# Fitting a helical minibinder to a cupin domain protein

The surface this binder covers, on a cupin domain protein from Planctomycetaceae, is made mostly of strands and loops. The strands offer nonpolar side chains and exposed backbone, while a short loop and the long C-terminal tail present a series of prolines. The binder is a helical protein of 79 residues that lays its first helix across this surface and meets the end of the tail with its second.

Target sequence: MRIQKLFRTTFYSYCVCWIVVCTTSVAITAEPKVHVKILRSDSLEVLQEGKPTKATMLEVTLDPLAGSPPHRHPGAVSGYVAEGTFEFQVGDGPLQTFKAGDTFFEPAMILHRVGRNPDPEKRTRLIVTMVHPADARQLVIPEPPEKN

Starting binder: QSLDEEQDELDVQIMRLMLFHKARDIRDYMRAQGASPQQMKDYEDFLEKVRELFEKYQEADQIPAAEEEFERLAEELLQ

Computed backbone of the complex, before any changes:
Amino acid sequence: MRIQKLFRTTFYSYCVCWIVVCTTSVAITAEPKVHVKILRSDSLEVLQEGKPTKATMLEVTLDPLAGSPPHRHPGAVSGYVAEGTFEFQVGDGPLQTFKAGDTFFEPAMILHRVGRNPDPEKRTRLIVTMVHPADARQLVIPEPPEKN
Amino acid sequence: QSLDEEQDELDVQIMRLMLFHKARDIRDYMRAQGASPQQMKDYEDFLEKVRELFEKYQEADQIPAAEEEFERLAEELLQ
């Protein structure tokens, strides 16, 4: 059993009987992905707790049905939905749905629970800027799976 | 400290994020299949091997090798 089948939980359930033909003939195509590109990163003359800061602007592109796993950022993120639909949840806040033209905000170190493109046909494109310590070792901090 | 170098570092971070996501999907699959307490212990051992994999592969040009080893570990877990 291949990891790709596990990633598509709904189709995997239907494939319990190994009726793979309908889903695997399509599954040769690449799985939905999240693409992250640094557009620019600039040192700021503003210190935070005595440390230099940077503003890093990113383009995040989510294929149809793609989503970011739970993660955190070392700096606050201001975001803009340039294209498509974006499902969004941070901390214990509500699940929100944004469309092109909407903005969103992630406080530093808050858990980004949901960041997802719910559209099965159209991509989502976000422009975000993070203000973070210049010496931050990670801009994306994974939330590992919970242990039992 | 060029943008290309920053992008490489970010690519490694994104790989780790995505592999932990796949590990979470595997856990959810195993639970849905009624995994025994021993099978869930095997999952915990697998998850520790994934953390070790991240320590072993820290460079962007190593991403394909890291993903290949993750697939091997996942296949061993689920056989």
């Amino acid at each position: 059993m291949r990891i790709q089948k596990l990633f598509r939980t709904t189709f995997y359930s239907y494939c319990v009987c190994w009726i793979v033909v309908c889903t695997t003939s399509v599954a040769i195509t690449a799985e939905p992905k999240v693409h992250v590109k640094i557009l620019r990163s600039d040192s700021l003359e503003v210190l935070q707790e005595g440390k230099p800061t940077k503003a890093t602007m990113l383009e995040v592109t989510l294929d149809p049905l793609a989503g970011s796993p739970p993660h955190r950022h070392p700096g606050a993120v201001s975001g803009y939905v340039a294209e498509g639909t974006f499902e969004f949840q941070v901390g214990d806040g509500p699940l929100q749905t944004f469309k092109a033209g909407d903005t969103f905000f992630e406080p530093a170190m808050i858990l980004h629970r949901v960041g997802r493109n719910p559209d099965p046909e159209k991509r989502t494109r976000l422009i975000v800027t993070m203000v973070h310590p210049a010496d931050a070792r990670q801009l994306v901090i994974p939330e590992p799976p919970e242990k039992n | 400290q060029s943008l290309d170098e920053e992008q490489d570092e970010l690519d490694v971070q994104i790989m780790r994020l995505m592999l932990f996501h796949k590990a979470r999907d595997i856990r959810d699959y195993m639970r849905a299949q009624g995994a025994s307490p021993q099978q869930m212990k095997d999952y915990e051992d697998f998850l520790e091997k994934v953390r070790e994999l991240f320590e072993k592969y820290q460079e962007a040009d190593q991403i394909p090798a890291a993903e290949e080893e993750f697939e091997r570990l996942a296949e061993e877990l689920l056989q």

All the structures and binding effects described here are predicted by computation, and none has been measured. Each round tests replacements on the working design, meaning the best variant so far.

## 1. What does L3W/Q7M do at the start of helix 1?

Result: The variant scores far below the starting design, which stays in place.

Originally, binder Leu3 rests against target Arg40, and binder Gln7 hydrogen-bonds to the backbone of target Val36 and Ile38. A methionine side chain cannot stand in for those bonds, and tryptophan may be too bulky. The variant cannot be placed reliably on the target, so both explanations are inferences.

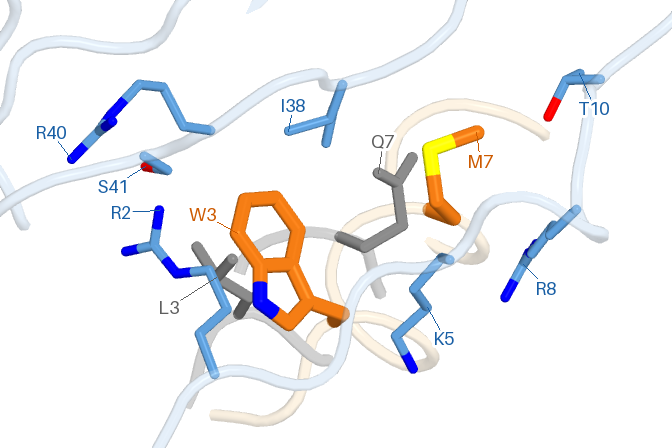
L3W/Q7M with target Ile38, Arg40 and Ser41, showing old side chains in gray, new ones in orange and target residues in blue. In every panel, a dashed line is a polar contact in that particular model; the discussion ignores those that don't recur across predictions.

## 2. How does L17M/E44D fare?

Result: The predicted effect is strongly positive, and this becomes the working design.

In the middle of helix 1, Met17 keeps leucine's contacts with target Pro69, His71 and Pro142, though not Val140. On helix 2, the shorter Asp44 gives up packing against target Lys147, keeps a backbone hydrogen bond to target Asn148, and now engages that residue's side chain too. The binder shifts, bringing its Leu10 onto target Val140. Flexible methionine may fit better between the proline rings, but either replacement could account for the gain.

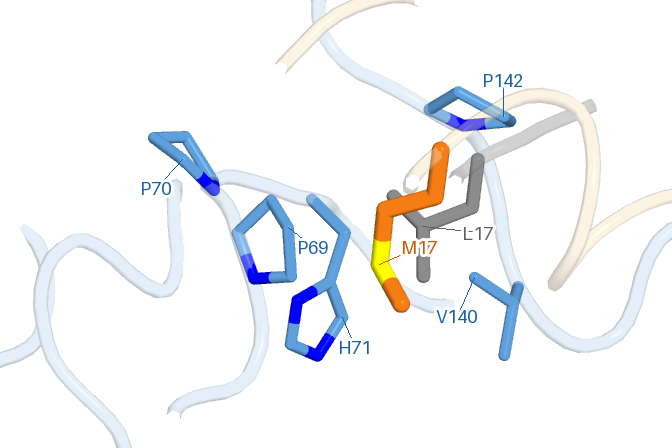
L17M with target Pro69, His71, Val140 and Pro142.

## 3. What follows from E6M/R16Q?

Result: This pair ranks better and is carried forward.

Binder position 6 trades a salt bridge with target Lys54 for packing against target Ile38 and Ser41. Binder Gln16 settles onto target Pro142, which arginine only grazed, and binder Gln13 now bonds to the target backbone at Arg137, Leu139 and Val140. Closer packing along helix 1 plausibly outweighs the lost charge pair.

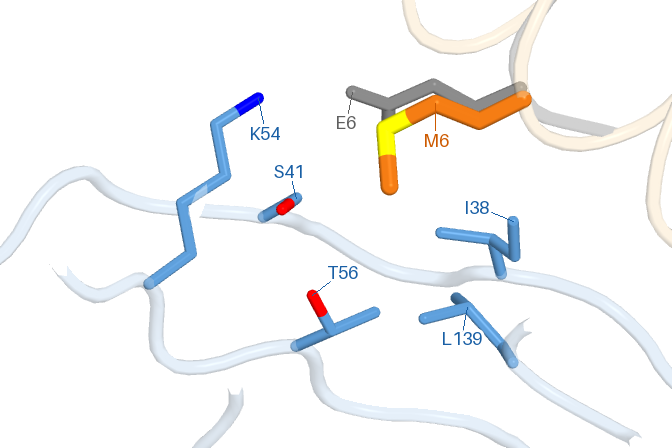
E6M with target Ile38, Ser41 and Lys54.

## 4. Where does L3G/R24K rank?

Result: It ranks worse than the working design and is dropped.

Glycine removes the binder's Leu3 packing against target Arg40 and Ser41. Binder Lys24 still reaches target Pro145, but loses arginine's contact with Pro70 and its bonds to the backbone of Glu143 and Pro144. Lysine preserves the charge without the flat, branched group that lets arginine donate hydrogen bonds in several directions. Either loss could matter.

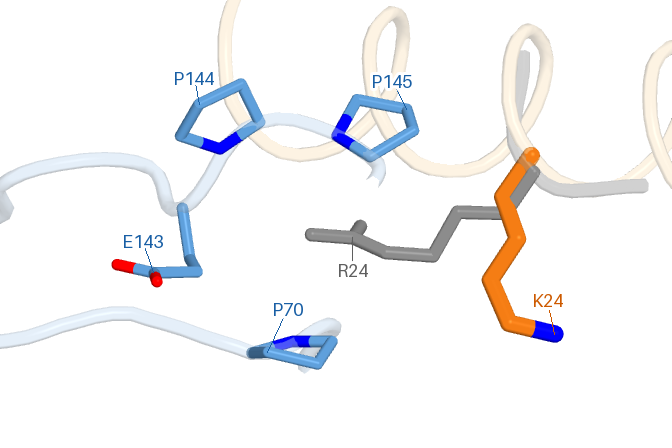
R24K with target Pro70, Glu143, Pro144 and Pro145.

## 5. What happens with D25K/R51K?

Result: The variant scores about level with the working design and is not kept.

On helix 1, Lys25 brushes target Glu31, whereas aspartate had no lasting partner. On helix 2, Lys51 grazes target Pro144, much as arginine did. The pose moves, but both positions remain peripheral, which may explain why even a charge reversal is tolerated.

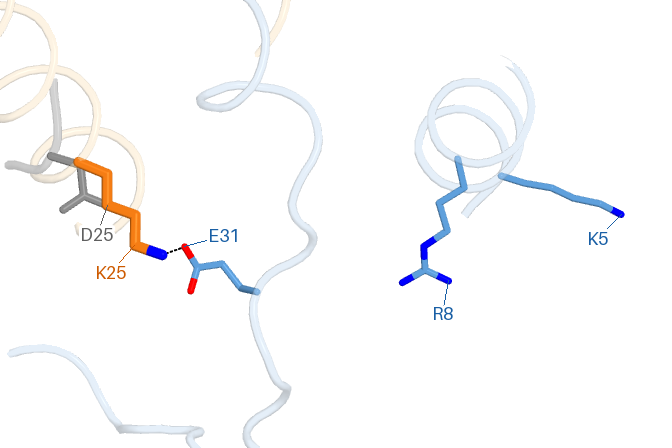
D25K with target Lys5, Arg8 and Glu31.

## 6. How does the complex respond to H21V/K22E?

Result: The pair is predicted to destabilize the complex greatly and is discarded.

Binder Val21 touches target Pro69 as histidine did, and binder Glu22 skims target Val16, Val20 and Ile28, where lysine had no stable contact. The binder moves, taking its Gln13 off target Val140, its Met18 off Pro69 and its Phe20 off Glu143. Valine's poor fit in helices or the reversed charge could be responsible.

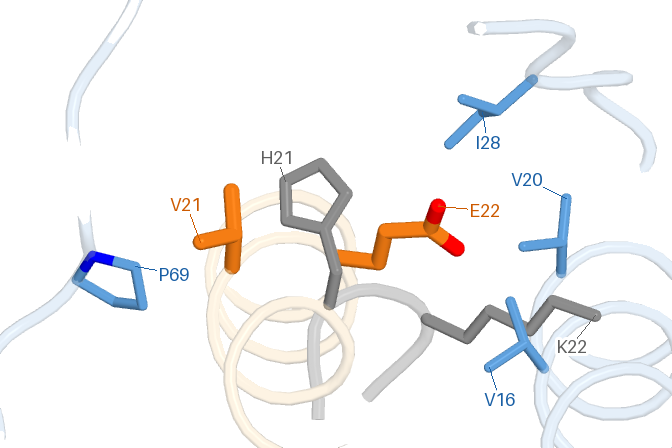
H21V/K22E with target Val16, Val20, Ile28 and Pro69, the old binder overlaid on the new pose.

## 7. What is the effect of Q13N/K22I?

Result: The predicted effect is strongly negative, so the working design stands.

Binder Asn13, one carbon shorter than glutamine, still bonds to the backbone of target Leu139 and Val140 but misses Arg137. The pose shifts, and binder Gln16 and Phe20 both leave target Pro142. Binder position 22 has no regular partner before or after, making the shortened reach at 13 the likelier cause.

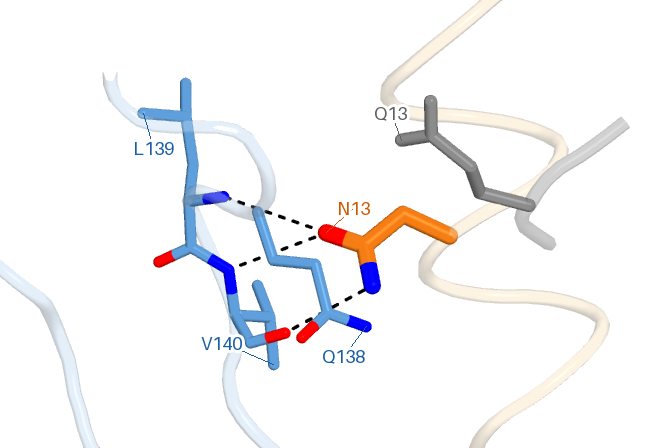
Q13N with target Gln138, Leu139 and Val140, the old binder overlaid on the new pose.

## 8. How does K22R/R27N compare?

Result: The ranking is essentially unchanged, and neither replacement is retained.

Binder Arg22, like the lysine, forms no lasting contact. Binder Asn27 hydrogen-bonds to target Asn148, which arginine only brushed, while binder Gln16 loses target Pro142. The gain and loss may offset each other.

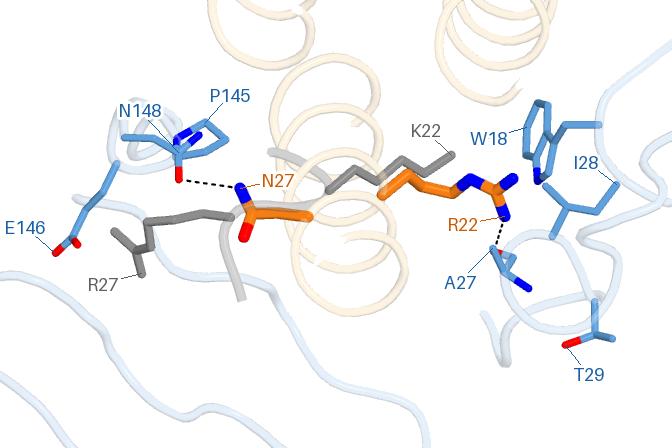
K22R/R27N with target Ile28, Pro145, Glu146 and Asn148.

## 9. What does E71D/E75V do on helix 3?

Result: The predicted effect is neutral, leaving the working design as it is.

Binder Glu71 has no regular target contact, and binder Glu75 only skims target Thr10. Neither new side chain engages the target, consistent with this helix lying outside the main interface.

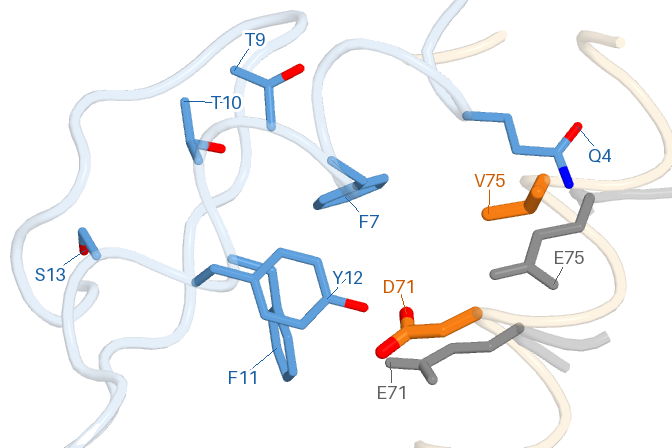
E71D/E75V with target Thr9, Thr10, Phe11 and Tyr12.

## 10. Where does M17Y/K22Q land?

Result: It scores far below the working design and is set aside.

Binder Tyr17 keeps target Pro69 and Pro142 but exchanges His71 for Val140, while binder Gln22 merely grazes target Glu31. As the pose shifts, binder Leu10 and Gln13 lose their packing on target Val140. A rigid aromatic ring may be too large for the space that methionine occupies.

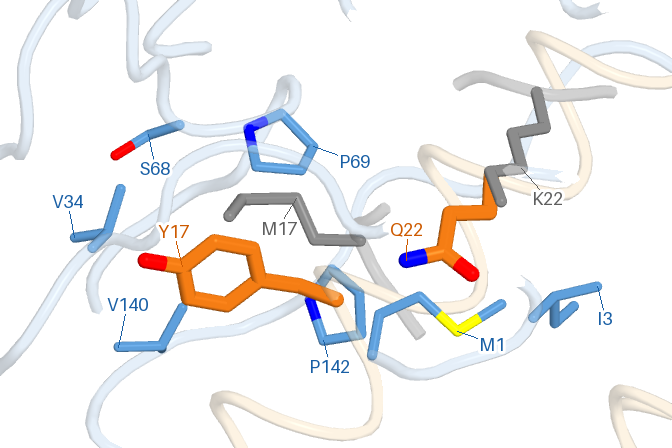
M17Y/K22Q with target Ser68, Pro69, Val140 and Pro142.

## 11. What comes of I14Y/M40Y?

Result: The two tyrosines leave the ranking about the same and are not adopted.

Binder Tyr14 keeps target Val36 and adds Val140. On helix 2, Tyr40 lies against target Asn148 as methionine did, but binder Arg31 and Asp44 lose hydrogen bonding to that residue and its backbone, respectively. Both sites seem to have room for a ring, with no net benefit.

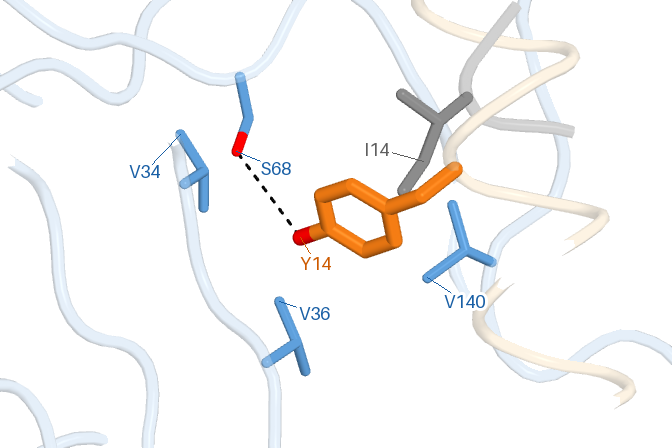
I14Y with target Val34, Val36, Ser68 and Val140.

## 12. How does A23Q/D25E turn out?

Result: This variant ranks far worse and goes no further.

Binder Ala23 makes only glancing contact with target Pro145, and neither the old Asp25 nor the new side chains hold the target. Yet the binder shifts, losing packing from its Leu10, Gln13 and Gln16. Contacts at the replaced positions do not explain this, though position 23 may need to stay small.

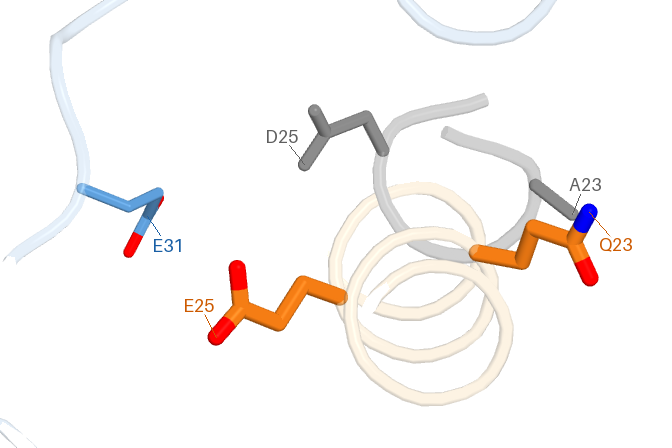
A23Q/D25E with target Glu31, the old binder overlaid on the new pose.

## 13. What does M17L/M18F do in the middle of helix 1?

Result: The predicted effect is negative, and the working design keeps both methionines.

Binder Leu17 touches the same target residues as methionine, and binder Phe18 adds target Val34 to the existing Pro69 contact. However, binder Gln13, Gln16 and Phe20 each lose some packing along the target's tail. Together with round 2, this suggests that unbranched methionine suits position 17 better than leucine, although neither round tests it alone.

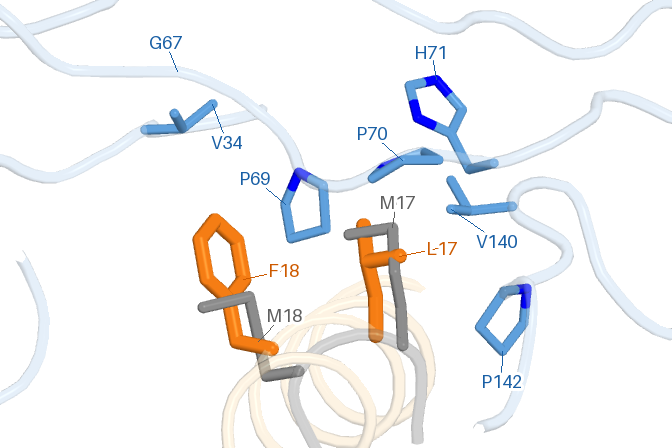
M17L/M18F with target Val34, Pro69, His71 and Pro142.

## 14. How does L3N/F20H score?

Result: It scores far below the working design and is rejected.

Binder Phe20 lies along the target from Pro142 to Pro145, a natural pairing because aromatic rings stack well on prolines. The smaller, more polar His20 keeps no steady hold there. Binder Asn3 only brushes target Arg40 and Ser41, where leucine packed, and the pose shifts. Weakening nonpolar contacts at two distant points probably loosens helix 1.

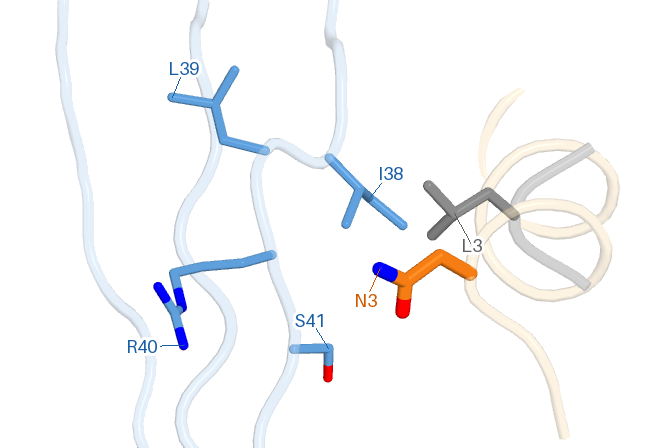
L3N with target Ile38, Leu39, Arg40 and Ser41.

## 15. What happens with K22A/R27Q?

Result: The variant roughly ties with the working design, which is retained.

Binder Gln27 hydrogen-bonds to target Asn148 and the backbone of target Glu146, both of which arginine only skimmed. Binder position 22 goes from no stable contact to a faint one with target Phe11 in a shifted pose. The new bonds bring no evident gain, perhaps because exposed polar groups bond about as well to water.

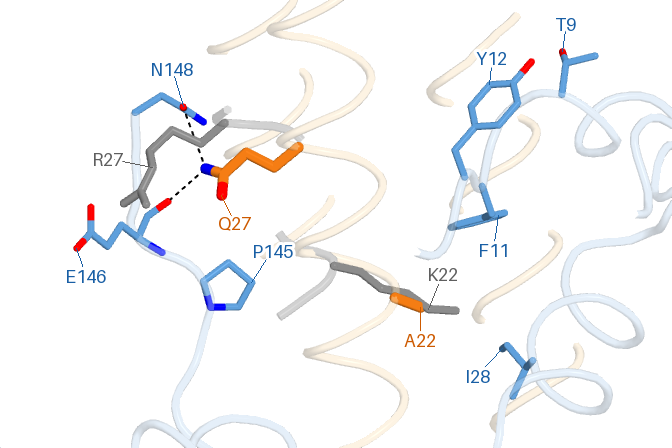
K22A/R27Q with target Phe11, Pro145, Glu146 and Asn148.

## 16. What happens with H21G/R27Q?

Result: The pair is predicted to stabilize the complex and enters the working design.

Binder Gln27 makes the same bonds as in round 15. Binder Gly21 largely gives up histidine's contact with target Pro69, but binder Met17 gains target Ser68 and Val140, and binder Ile14 also reaches Val140. Removing a side chain may let the helix settle closer. Round 15 hints that glycine contributes, though it also altered position 22 and so cannot isolate the effect.

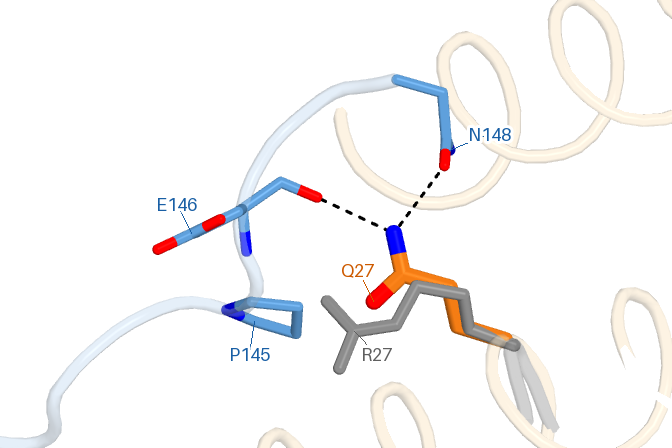
R27Q with target Pro145, Glu146 and Asn148, the old binder overlaid on the new pose.

## 17. How does E9D/A23K fare?

Result: The predicted effect is large and negative, so both replacements are dropped.

Shortening binder Glu9 to aspartate breaks its salt bridge with target Arg137, and binder Lys23 loses alanine's light touch on target Pro145. The binder shifts, its Leu10 and Gln13 losing packing on target Val140 and its Phe20 leaving target Pro142. The broken bridge may contribute, and the resemblance to round 12 again casts suspicion on a long side chain at 23.

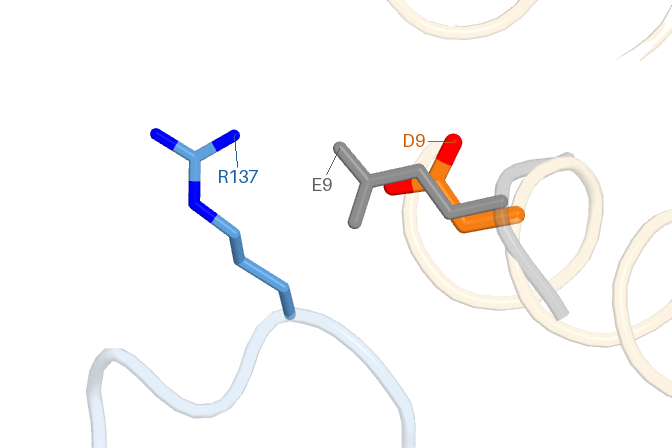
E9D with target Arg137.

## 18. What does F46W/R51E do on helix 2?

Result: It ranks about even with the working design and is not carried forward.

Binder position 46 makes no lasting target contact with either ring. Binder Glu51 only grazes target Pro144, while binder Glu48 gains a salt bridge with target Lys147. Removing arginine's positive charge may encourage that pairing, but it appears to be worth little.

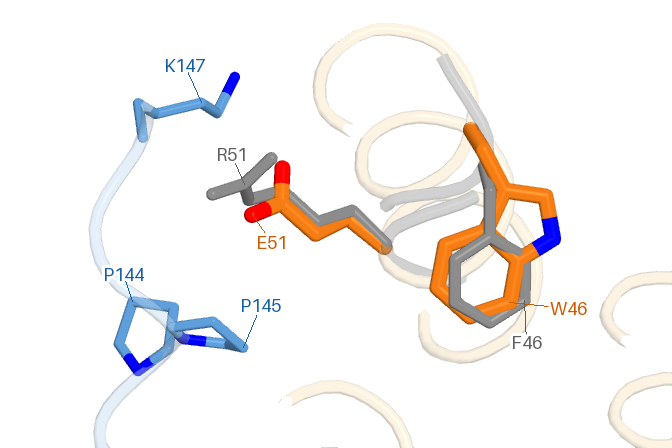
F46W/R51E with target Pro144, Pro145 and Lys147.

## 19. Where does I14T/E75D rank?

Result: No appreciable change is predicted, and the working design stays.

Binder Thr14 only skims target Val34 and Val36, whereas isoleucine packed against Val36 and Val140. Binder position 75 remains without a steady partner. Taken with the tyrosine in round 11, this suggests that position 14 tolerates a range of sizes despite facing the target.

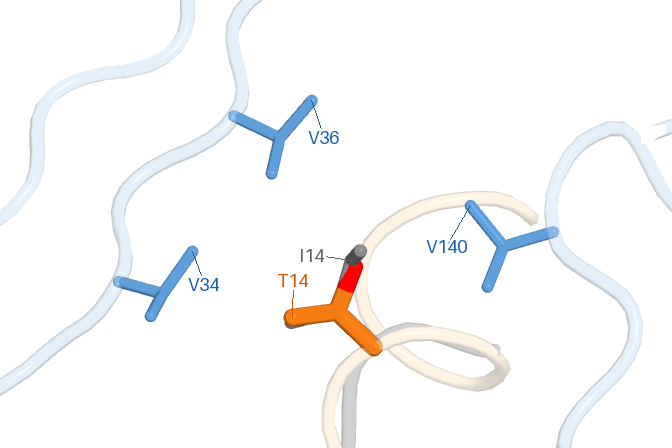
I14T with target Val34, Val36 and Val140.

## The best design of the series

The design from round 16 ranks best, carrying E6M/R16Q/L17M/H21G/R27Q/E44D from rounds 2, 3 and 16. It scores far above the start, and its interface is predicted with confidence.

Final binder: QSLDEMQDELDVQIMQMMLFGKARDIQDYMRAQGASPQQMKDYDDFLEKVRELFEKYQEADQIPAAEEEFERLAEELLQ

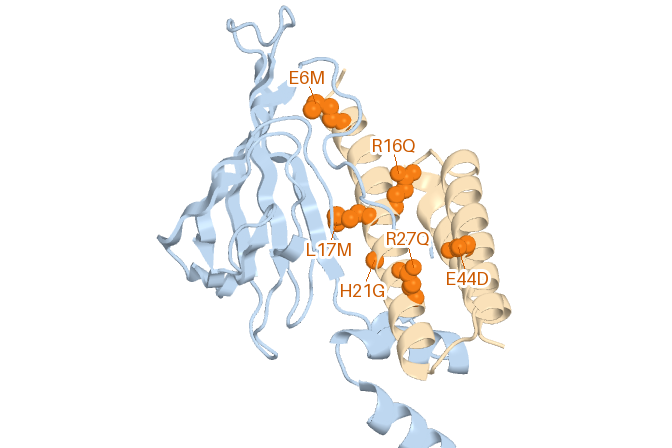
The whole final complex, with the target in pale blue, the binder in pale orange and side chains that differ from the start as orange spheres.

## What this target wants from a binder

The predictions favor a long helix that combines nonpolar packing with hydrogen bonds to exposed target backbone. Because the replacements come in pairs, preferences at single positions are inferred.

On the strand side, binder Leu3, Met6 and Leu10 supply aliphatic side chains around target Ile38, while binder Gln7 bonds to the backbone. At the center, flexible methionine is favored at binder position 17, between target Pro69, His71 and Pro142, along with an aromatic Phe20 against the tail's prolines.

Along the tail, reach appears to matter. Binder Glu9 pairs with target Arg137, and binder Gln13 and Arg24 bond to the target backbone. Binder Gln27, Arg31 and Asp44 provide polar partners for the target's terminal Asn148. Small residues are favored at binder positions 21 and 23.

The predictions argue against shortening binder Glu9 or Gln13, enlarging Ala23, placing tyrosine at 17, or giving up the contacts of Leu3, Gln7, Phe20 and Arg24. Binder positions 14, 40, 46, 51, 71 and 75 appear more forgiving, accepting the replacements tried with little predicted effect on binding.